Swaps in a minibinder against the TNT 1-94 Pol polyprotein

The target is the retrovirus-related Pol polyprotein from transposon TNT 1-94, from Pentapetalae.

Target sequence, possibly a single domain: MDIDYAIRKDEPPKIIETSTPDQVGLYEKWERSNHLLVMFIKTKISTAIRASVEQYSNVRELLKAIDAQFVISDKALVSTLVMQFSSIKLTGIRGVHDHIMRMRDIAAQLKVLEVEMSETFLVHYILCTLP

Starting minibinder sequence: SGFSAEDYALARRIMVKIIRANYPFLKAEIAASGGLYSEEEVERLKKQFYDKMLSDMRAFYSFFGLPFDEEDFKRVADAIMSQ

A model of the two together, with the target as the first chain:
């Protein structure tokens, strides 16, 4: 089953009397994929968020509505993580492993927030934080 | 039954959004307790949350016939729960 069909494609034209069998088949494939994904996502998010997004029956719009719940808090968190990442320096030669892991942990948190640094950039930056 | 990079990336995005849509409410509940929960109780609640998300993601990937990367799930969950 192609689980991303409803996300990768806009809702096809609704079925009308003149719809071809191919158009009917496309709409039915999209509708099934969309229904399954919407139902799964709604059942697995917290009830507080579910209530605010219950009206959405299109998976693409549902995901956008979920993102909208976090726009302000995400901006604040990204700013905090960038500040932490940019201010970390190792002031001696001890604890290099823990220092690298801390910086990589912050990078992983930023990646979850869709702020991704290339591996090349990350490696060079971390090296600059060493004595 | 081949999986495209796009299918995996989409499933991962949905996983991330579900975990992110749930964790802040646990975090707020712990904070609102004002210390009512001991450190052991907080860790137990976080473990329960982690185990529930893991179970839900296993079910998601299995239902849609996708291979589940449990190490990637652990990295994502750890990153979200570090907040």
């Amino acid at each position: 089953m192609d689980i991303d069909y409803a996300i990768r494609k806009d809702e096809p034209p609704k079925i009308i009397e003149t719809s071809t069998p191919d158009q009917v088949g496309l709409y039915e494939k999209w509708e099934r994929s969309n229904h399954l994904l919407v139902m799964f996502i709604k059942t697995k998010i917290s009830t507080a968020i579910r209530a605010s997004v219950e009206q959405y029956s299109n998976v693409r719009e549902l995901l956008k509505a979920i993102d909208a719940q976090f726009v302000i808090s995400d901006k604040a968190l990204v700013s905090t993580l960038v500040m932490q990442f940019s201010s970390i320096k190792l002031t001696g030669i001890r604890g290099v492993h823990d220092h690298i892991m801390r910086m990589r942990d912050i990078a992983a948190q930023l990646k979850v927030l869709e702020v991704e640094m290339s591996e090349t950039f990350l490696v060079h930056y971390i090296l600059c934080t060493l004595p | 039954s081949g999986f495209s990079a796009e299918d995996y990336a989409l499933a991962r995005r949905i996983m991330v959004k579900i975990i992110r849509a749930n964790y802040p409410f646990l975090k707020a509940e712990i904070a609102a307790s004002g210390g009512l929960y001991s450190e052991e109780e907080v860790e137990r609640l976080k473990k329960q949350f982690y185990d529930k998300m893991l179970s839900d993601m296993r079910a998601f990937y299995s239902f849609f016939g996708l291979p589940f990367d449990e190490e990637d799930f652990k990295r994502v969950a750890d990153a979200i729960m570090s907040q």

Every structure here is a prediction, and every effect on binding is computed rather than measured.

1. With the starting sequence as the baseline, what happens to binding in the I14→K/N22→Y design? Result: It likely goes down sharply. In the baseline, the binder's I14 rests against target I7 and I41, and its N22 hydrogen-bonds to the target backbone at K44 and S46. The new design cannot be placed reliably, but a charge in a hydrophobic patch and a bulky ring in place of a small amide are both plausible costs.

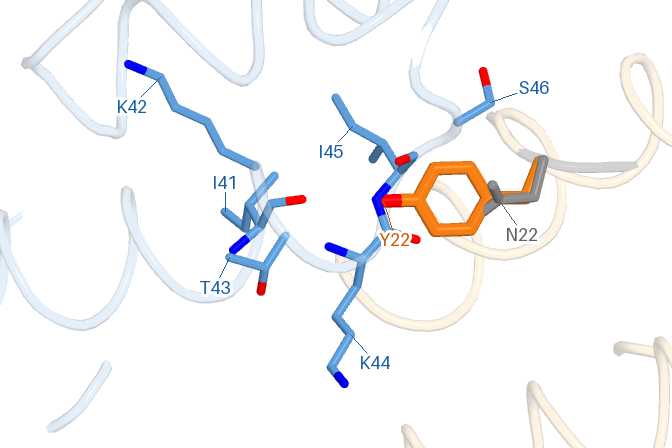
N22→Y laid onto the baseline's pose, with the old side chain in gray, the new one in orange and target residues I41 through S46 in blue. These views use one predicted model apiece and draw its polar contacts as dashes; the description keeps to bonds found in a majority of the models.

2. For binding to the target, is A21→L/D56→I an upgrade or a downgrade? Result: A predicted downgrade. Leucine at position 21, in the binder's first helix, reaches beyond target I45 to I49, I66 and F70. Isoleucine at 56, in the second helix, still touches target K44 but cannot form aspartate's salt bridge. The added hydrophobic contact may fail to repay that loss, or may itself be crowding.

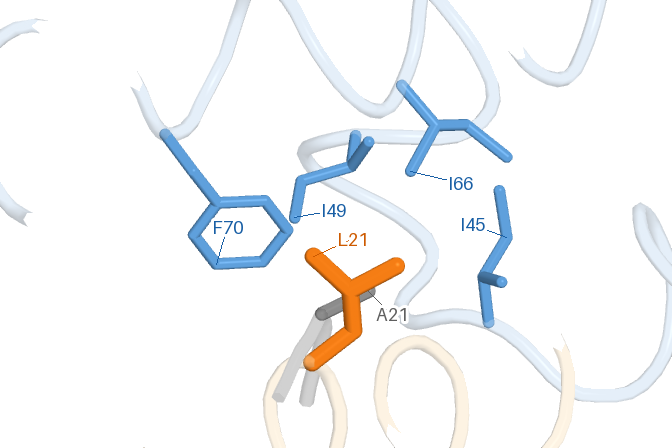
A21→L beside target I45, I49, I66 and F70.

3. Would one expect D7→Y/K17→W/A21→H to bind less well than the baseline? Result: Yes, much weaker binding is expected. No dependable model of the complex emerges, so only the old contacts guide us. The binder's D7 pairs with target R8, and its K17 with target D67, and uncharged rings can replace neither salt bridge. Histidine also needs more room than alanine beside target I45.

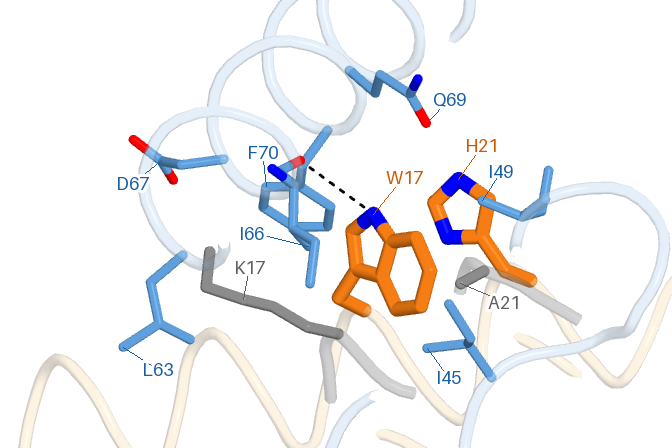
K17→W/A21→H among target residues including I45, I49, L63, D67 and F70.

4. Does K17→W/F25→Y outperform the baseline at binding? Result: No, it is predicted to underperform. Its position on the target is uncertain. Lysine seems suited to binder position 17 because its carbon chain lies along target L63 while its charged tip meets D67, and tryptophan lacks that charge. The other swap adds a hydroxyl to a ring that sits against target S46, A48 and I49 in the baseline. Either could matter.

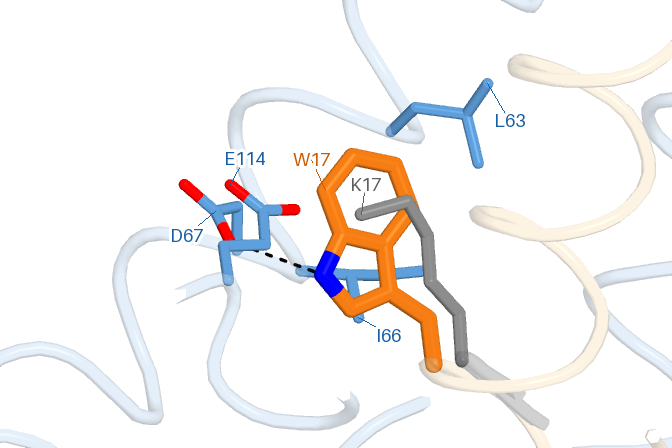
K17→W with target L63, I66, D67 and E114.

5. What happens to binding with L10→Y/F64→V? Result: It likely goes up, and this design becomes the baseline. Tyrosine at binder position 10 keeps the contact with target I7 and drops the one with D4. At 64, in the second helix, phenylalanine touches target M1, I3, L36 and L37, whereas valine reaches only I3. Meanwhile the binder's D7, I14 and K17 settle against target R8, L63 and D67, respectively. Perhaps the first helix seats better, though the two swaps cannot be separated.

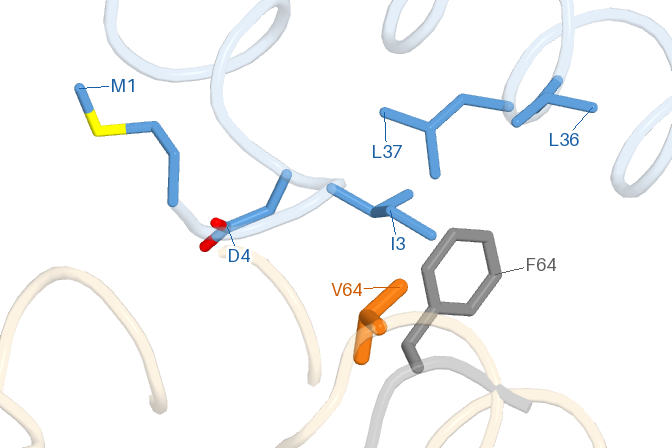
F64→V with target M1, I3, D4, L36 and L37.

6. Is Y10→L/F25→E/L66→M an upgrade or a downgrade? Result: A predicted upgrade, so the baseline now carries E25, V64 and M66, with leucine back at 10. The swapped residues explain little: L10 touches target I7 as tyrosine does, E25 gives up the ring's contacts and only grazes target S46, and neither side chain at 66 engages the target steadily. The gain may be indirect, since the binder's F3 and R13 now meet target R8 and L63, and its A21 backbone hydrogen-bonds to target S46.

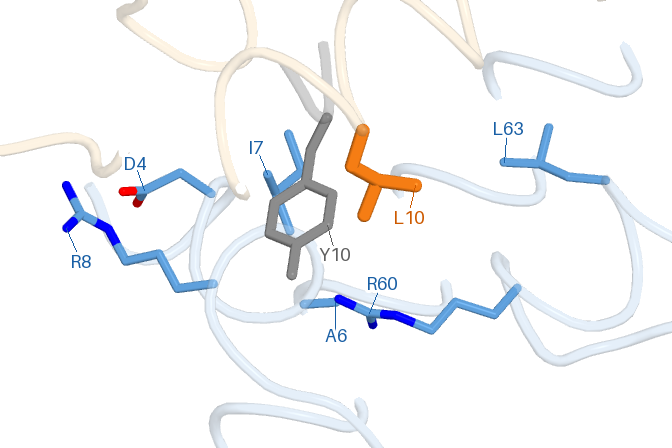
Y10→L near target residues including D4, I7, R8 and L63.

7. Is weaker binding expected from G2→P/I18→Y/A59→S than from the baseline? Result: Yes, far weaker binding is predicted. The model finds no convincing placement. In the baseline, the binder's I18 nestles among target F40, I41 and K44, and its A59 also touches F40. Tyrosine may be too large for that space and serine too polar, while proline could disturb the hydrogen bond from the binder's G2 backbone to target R8.

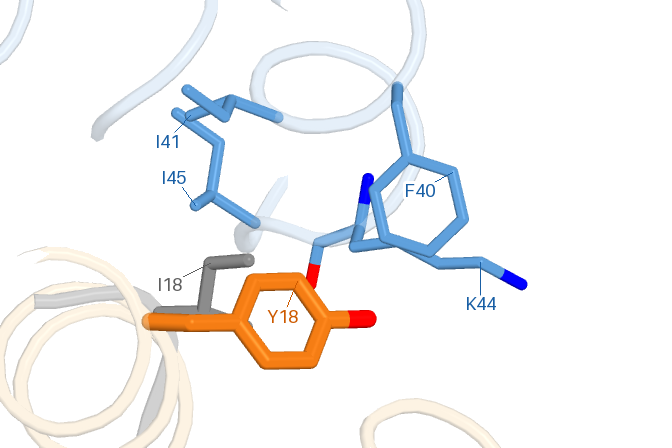
I18→Y laid onto the baseline's pose, with target F40, I41, K44 and I45.

8. Does D56→Q/V64→F outperform the baseline? Result: No, it is predicted to underperform badly. Glutamine stays against target K44 but forfeits the salt bridge. Phenylalanine spreads over target I3, D4, I7 and L37, where valine in this baseline touches just I7. Yet the binder's R13 loses target L63 and D67, and its I18 loses target I41. More contact at one spot can evidently accompany a poorer fit elsewhere.

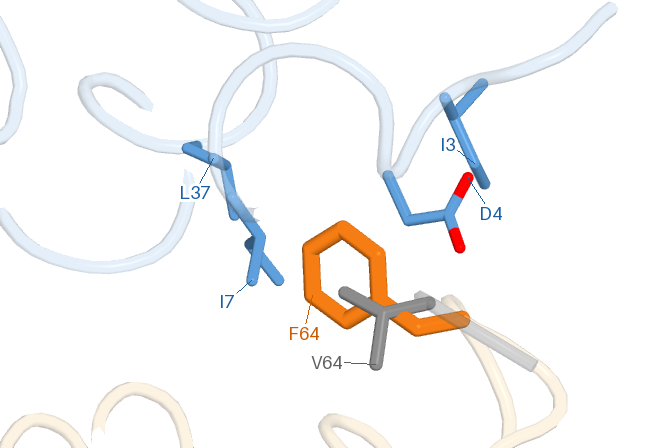
V64→F with target I3, D4, I7 and L37.

9. What happens to binding with D56→M/V64→I? Result: It likely goes down. Isoleucine touches target I7 just as valine does, so its extra carbon brings no new partner. Methionine lies against target K44 with no charge to offer, and the binder's N22 loses its hold on target I45 and the S46 backbone. The missing salt bridge is a reasonable suspect, as in designs 2 and 8, although each includes another swap.

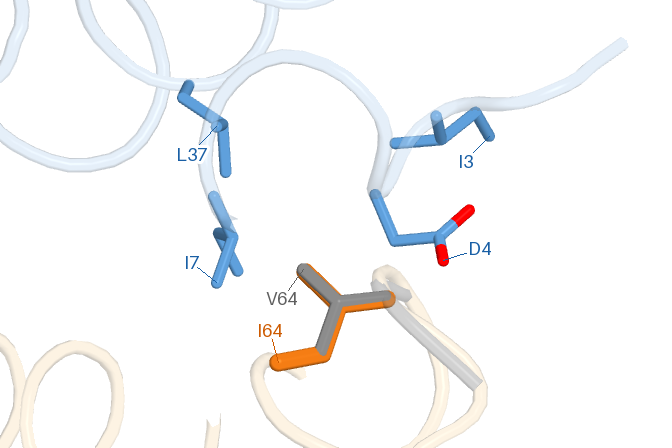
V64→I with target I3, D4, I7 and L37.

10. For binding, is G2→P/A21→F an upgrade or a downgrade? Result: A large predicted downgrade. Proline only brushes target R8, without glycine's backbone hydrogen bond. Phenylalanine reaches target F70 but leaves I45, and the binder's nearby K17 and I18 come away from target L63 and F40. One reading is that the ring props the first helix off the surface, though this design alone cannot apportion the loss.

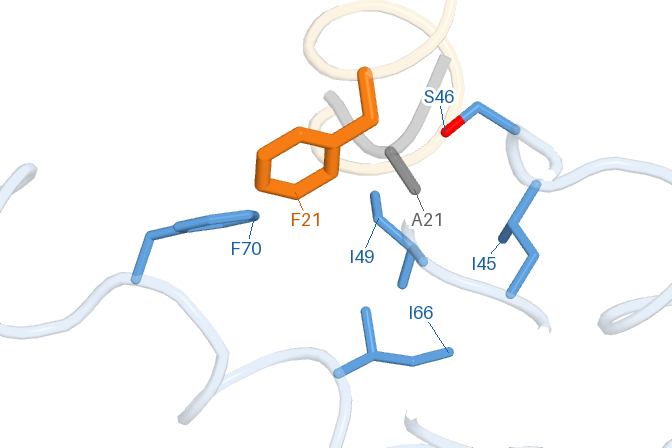
A21→F with target I45, S46, I49, I66 and F70.

11. Would one expect G2→P/P24→A to bind less well than the baseline? Result: No, comparable binding is expected, and the baseline stands. Here proline at binder position 2 keeps the backbone hydrogen bond to target R8, and alanine at 24 keeps the contact with target F70. Gains and losses elsewhere appear to cancel. Since P2 can be tolerated, suspicion in design 10 leans toward the ring at 21.

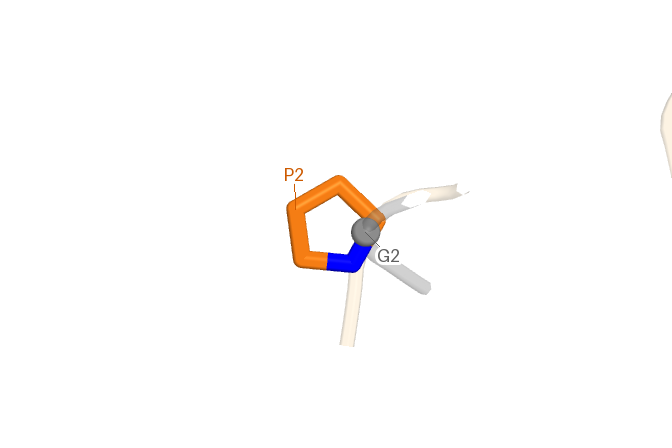
G2→P, with no target residue near enough to be drawn.

12. Does L10→D/A21→I outperform the baseline at binding? Result: No, it underperforms in the prediction. Aspartate still touches target I7 but brings a negative charge close to target D4, and the binder's G2 and F3 lose their grip on target R8. Isoleucine at 21 adds contacts with target I66, Q69 and F70. Charge repulsion, crowding or both may outweigh that extra surface.

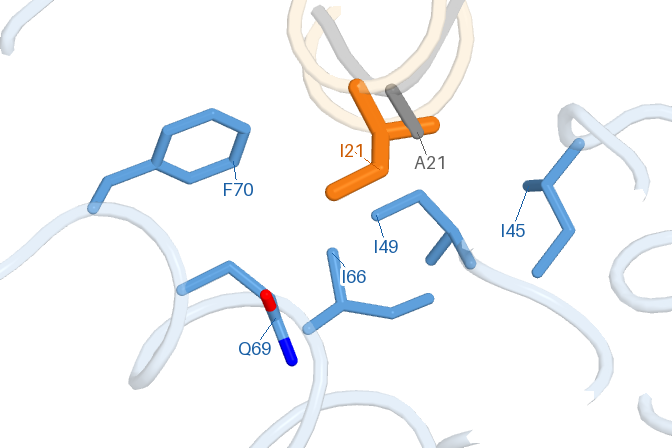
A21→I with target I45, I49, I66, Q69 and F70.

13. What happens to binding with I18→Y/A21→F/E25→I? Result: It likely falls a long way. The modelled complex is too uncertain to give new contacts. The binder's E25 has little to lose, as it only skims target S46, but its I18 and A21 sit about a helical turn apart, against target F40, I41, K44, I45 and I49. Two aromatic rings on that closely fitted face may be more than it can hold.

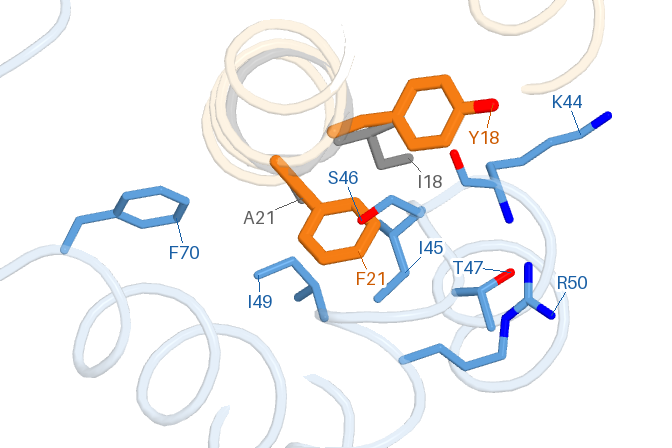
I18→Y/A21→F laid onto the baseline's pose, with target residues including K44, I45, I49 and F70.

14. Is K17→F/A21→F an upgrade or a downgrade? Result: A steep predicted downgrade. Again there is no trustworthy arrangement to inspect. In the baseline, the binder's K17 forms salt bridges with target D67 and E114. Phenylalanine would deprive those acids of a partner, and a second ring at 21 would probably crowd the same stretch of helix.

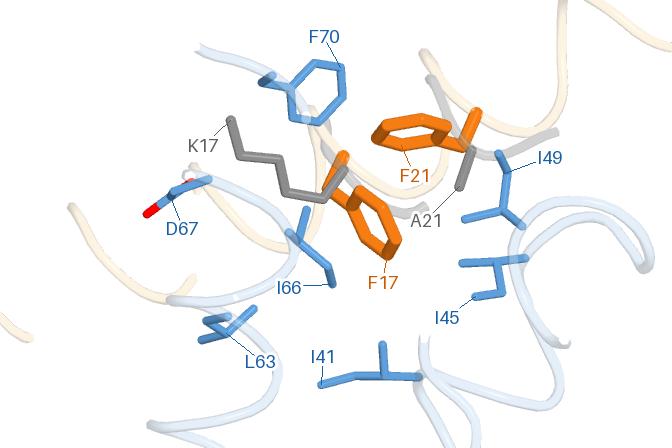
K17→F/A21→F with target residues including I45, I49, L63, D67 and F70.

15. Is weaker binding expected from G2→P/Q83→L than from the baseline? Result: No; better binding is predicted, and both swaps enter the baseline. Glutamine at the binder's last position touches target L77, while leucine also reaches Q109 and L113. Proline at 2 makes only glancing contact with target R8, in place of glycine's hydrogen bond. A nonpolar side chain meeting the target's leucines is an appealing explanation, although Q83→L is not tested alone.

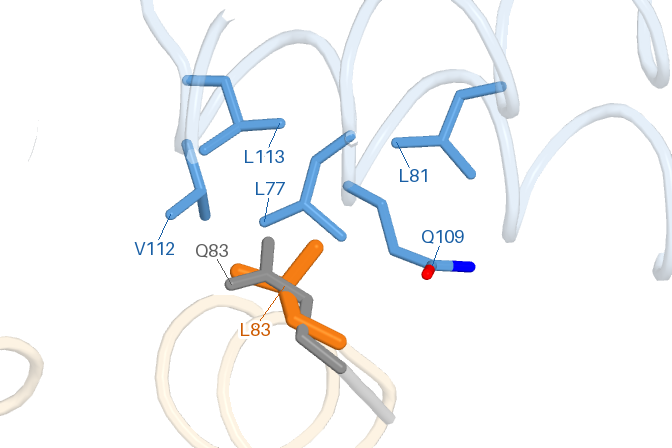
Q83→L with target L77, L81, Q109, V112 and L113.

16. Does F3→P/D56→Q/L83→Q outperform the baseline? Result: No, it is computed to fall far short. Each swap gives something up. Proline at binder position 3 scarcely reaches target D4 and R8, where phenylalanine rests against both. Glutamine at 56 loses the salt bridge to target K44, and glutamine at 83 keeps target L77 but lets go of Q109 and L113. The cost may be spread over all three sites.

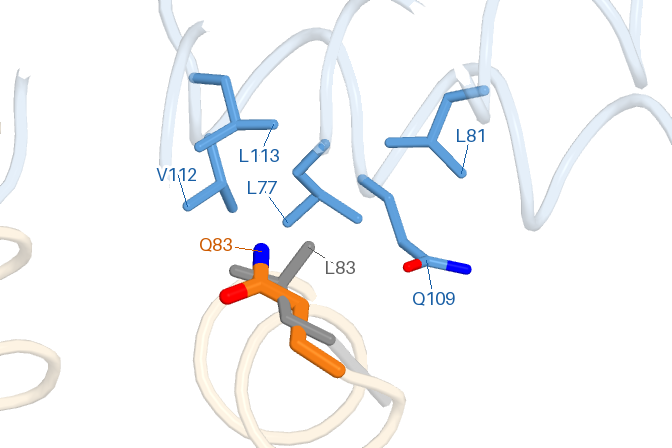
L83→Q with target L77, L81, Q109, V112 and L113.

17. What happens to binding with R12→A/I18→V? Result: It likely goes down. Alanine at binder position 12 removes a positive charge near target K111, which might ease repulsion, and makes no lasting contact of its own. Valine at 18, a carbon shorter than isoleucine, keeps target K44 but no longer reaches F40 or I41. That lost hydrophobic contact plausibly outweighs any electrostatic relief.

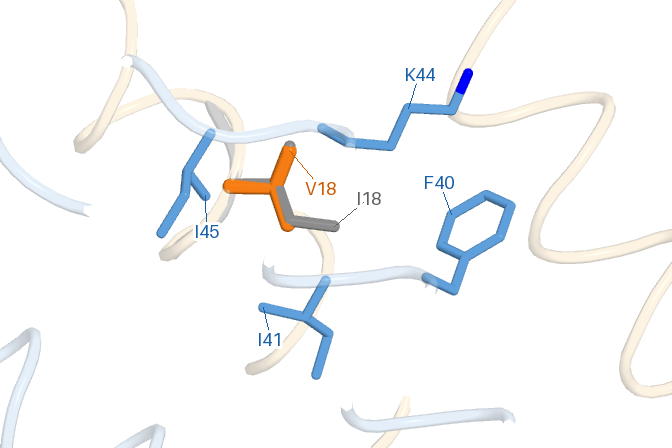
I18→V with target F40, I41, K44 and I45.

18. For binding, is N22→Q/L83→Q an upgrade or a downgrade? Result: A large predicted downgrade. Glutamine at binder position 22 preserves the hydrogen bond to the target's K44 backbone, while glutamine at 83 loses target L113. The binder's A21 and A59 also slip from target I49 and F40. A longer amide may shift the fit, and a polar tail may suit the leucine patch poorly, but these modest changes do not fully explain so large a drop.

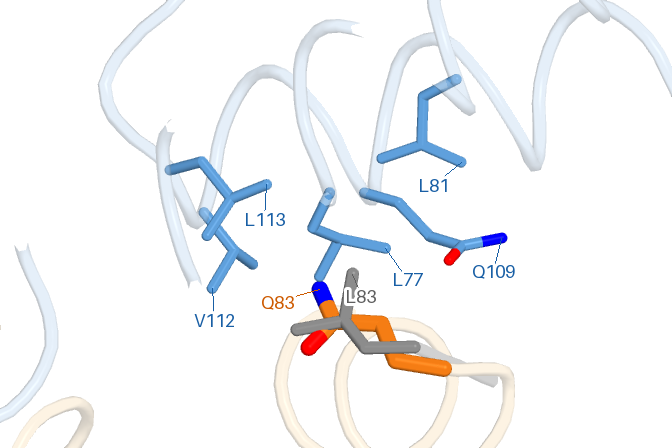
L83→Q beside target L77, L81, Q109, V112 and L113.

19. Would one expect I14→M/A21→T to bind less well than the baseline? Result: Yes, weaker binding is expected. Methionine keeps isoleucine's contacts with target I41 and L63, and threonine adds target F70 while hydrogen-bonding to the S46 backbone. Between them, however, the binder's I18 parts from target F40 and I41, and in the second helix its K52 comes near the like charge of target K44. The swaps seem to fit locally at their neighbors' expense.

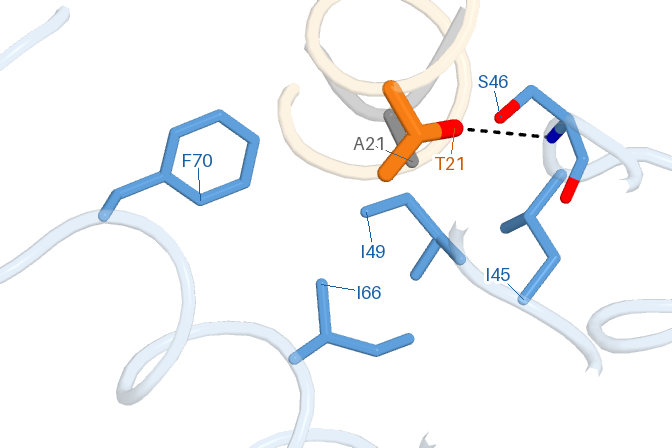
A21→T with target I45, S46, I49, I66 and F70.

The best overall is design 15, which differs from the start by G2→P/F25→E/F64→V/L66→M/Q83→L. It is predicted to bind far better than the start, and its interface is modelled with confidence.

Final sequence: SPFSAEDYALARRIMVKIIRANYPELKAEIAASGGLYSEEEVERLKKQFYDKMLSDMRAFYSFVGMPFDEEDFKRVADAIMSL

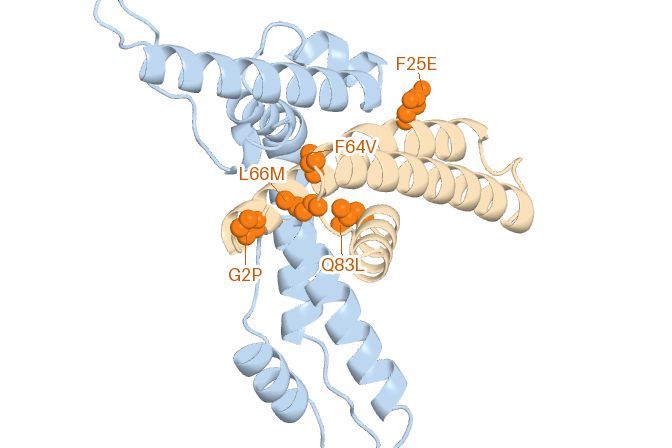
The whole final complex, with the target in pale blue, the binder in pale orange and the side chains that differ from the start as orange spheres.

So what does this target want from a binder? The swaps all come in groups, so the preference at any one position is an inference. Along the binder's first helix, the predictions favor isoleucines at 14 and 18 against the target's hydrophobic F40, I41 and L63, a small alanine at 21 beside target I45 and I49, and asparagine at 22 to bond with the target backbone. Long, positive side chains flank this core, with binder R13 and K17 pairing with target D67 and E114, and binder R20 with target D74.

In the second helix, they favor aspartate at 56 opposite target K44, with binder A59, F60 and F63 covering target F40 and a compact valine at 64. At the ends of the chain, they favor phenylalanine at 3 against target D4 and R8, and leucine at 83 against target L77 and L113. Binder positions 2 and 24 appear more forgiving, and 25 does not need a ring.

The predictions disfavor designs that enlarge the binder's A21, shrink its I18 or make it aromatic, remove the charge at 17 or 56, put an acid at 10 or a lysine at 14, or return 83 to glutamine. Larger side chains often touch more of this target without improving predicted binding, so look at what the neighbors lose as well as what the new residue gains.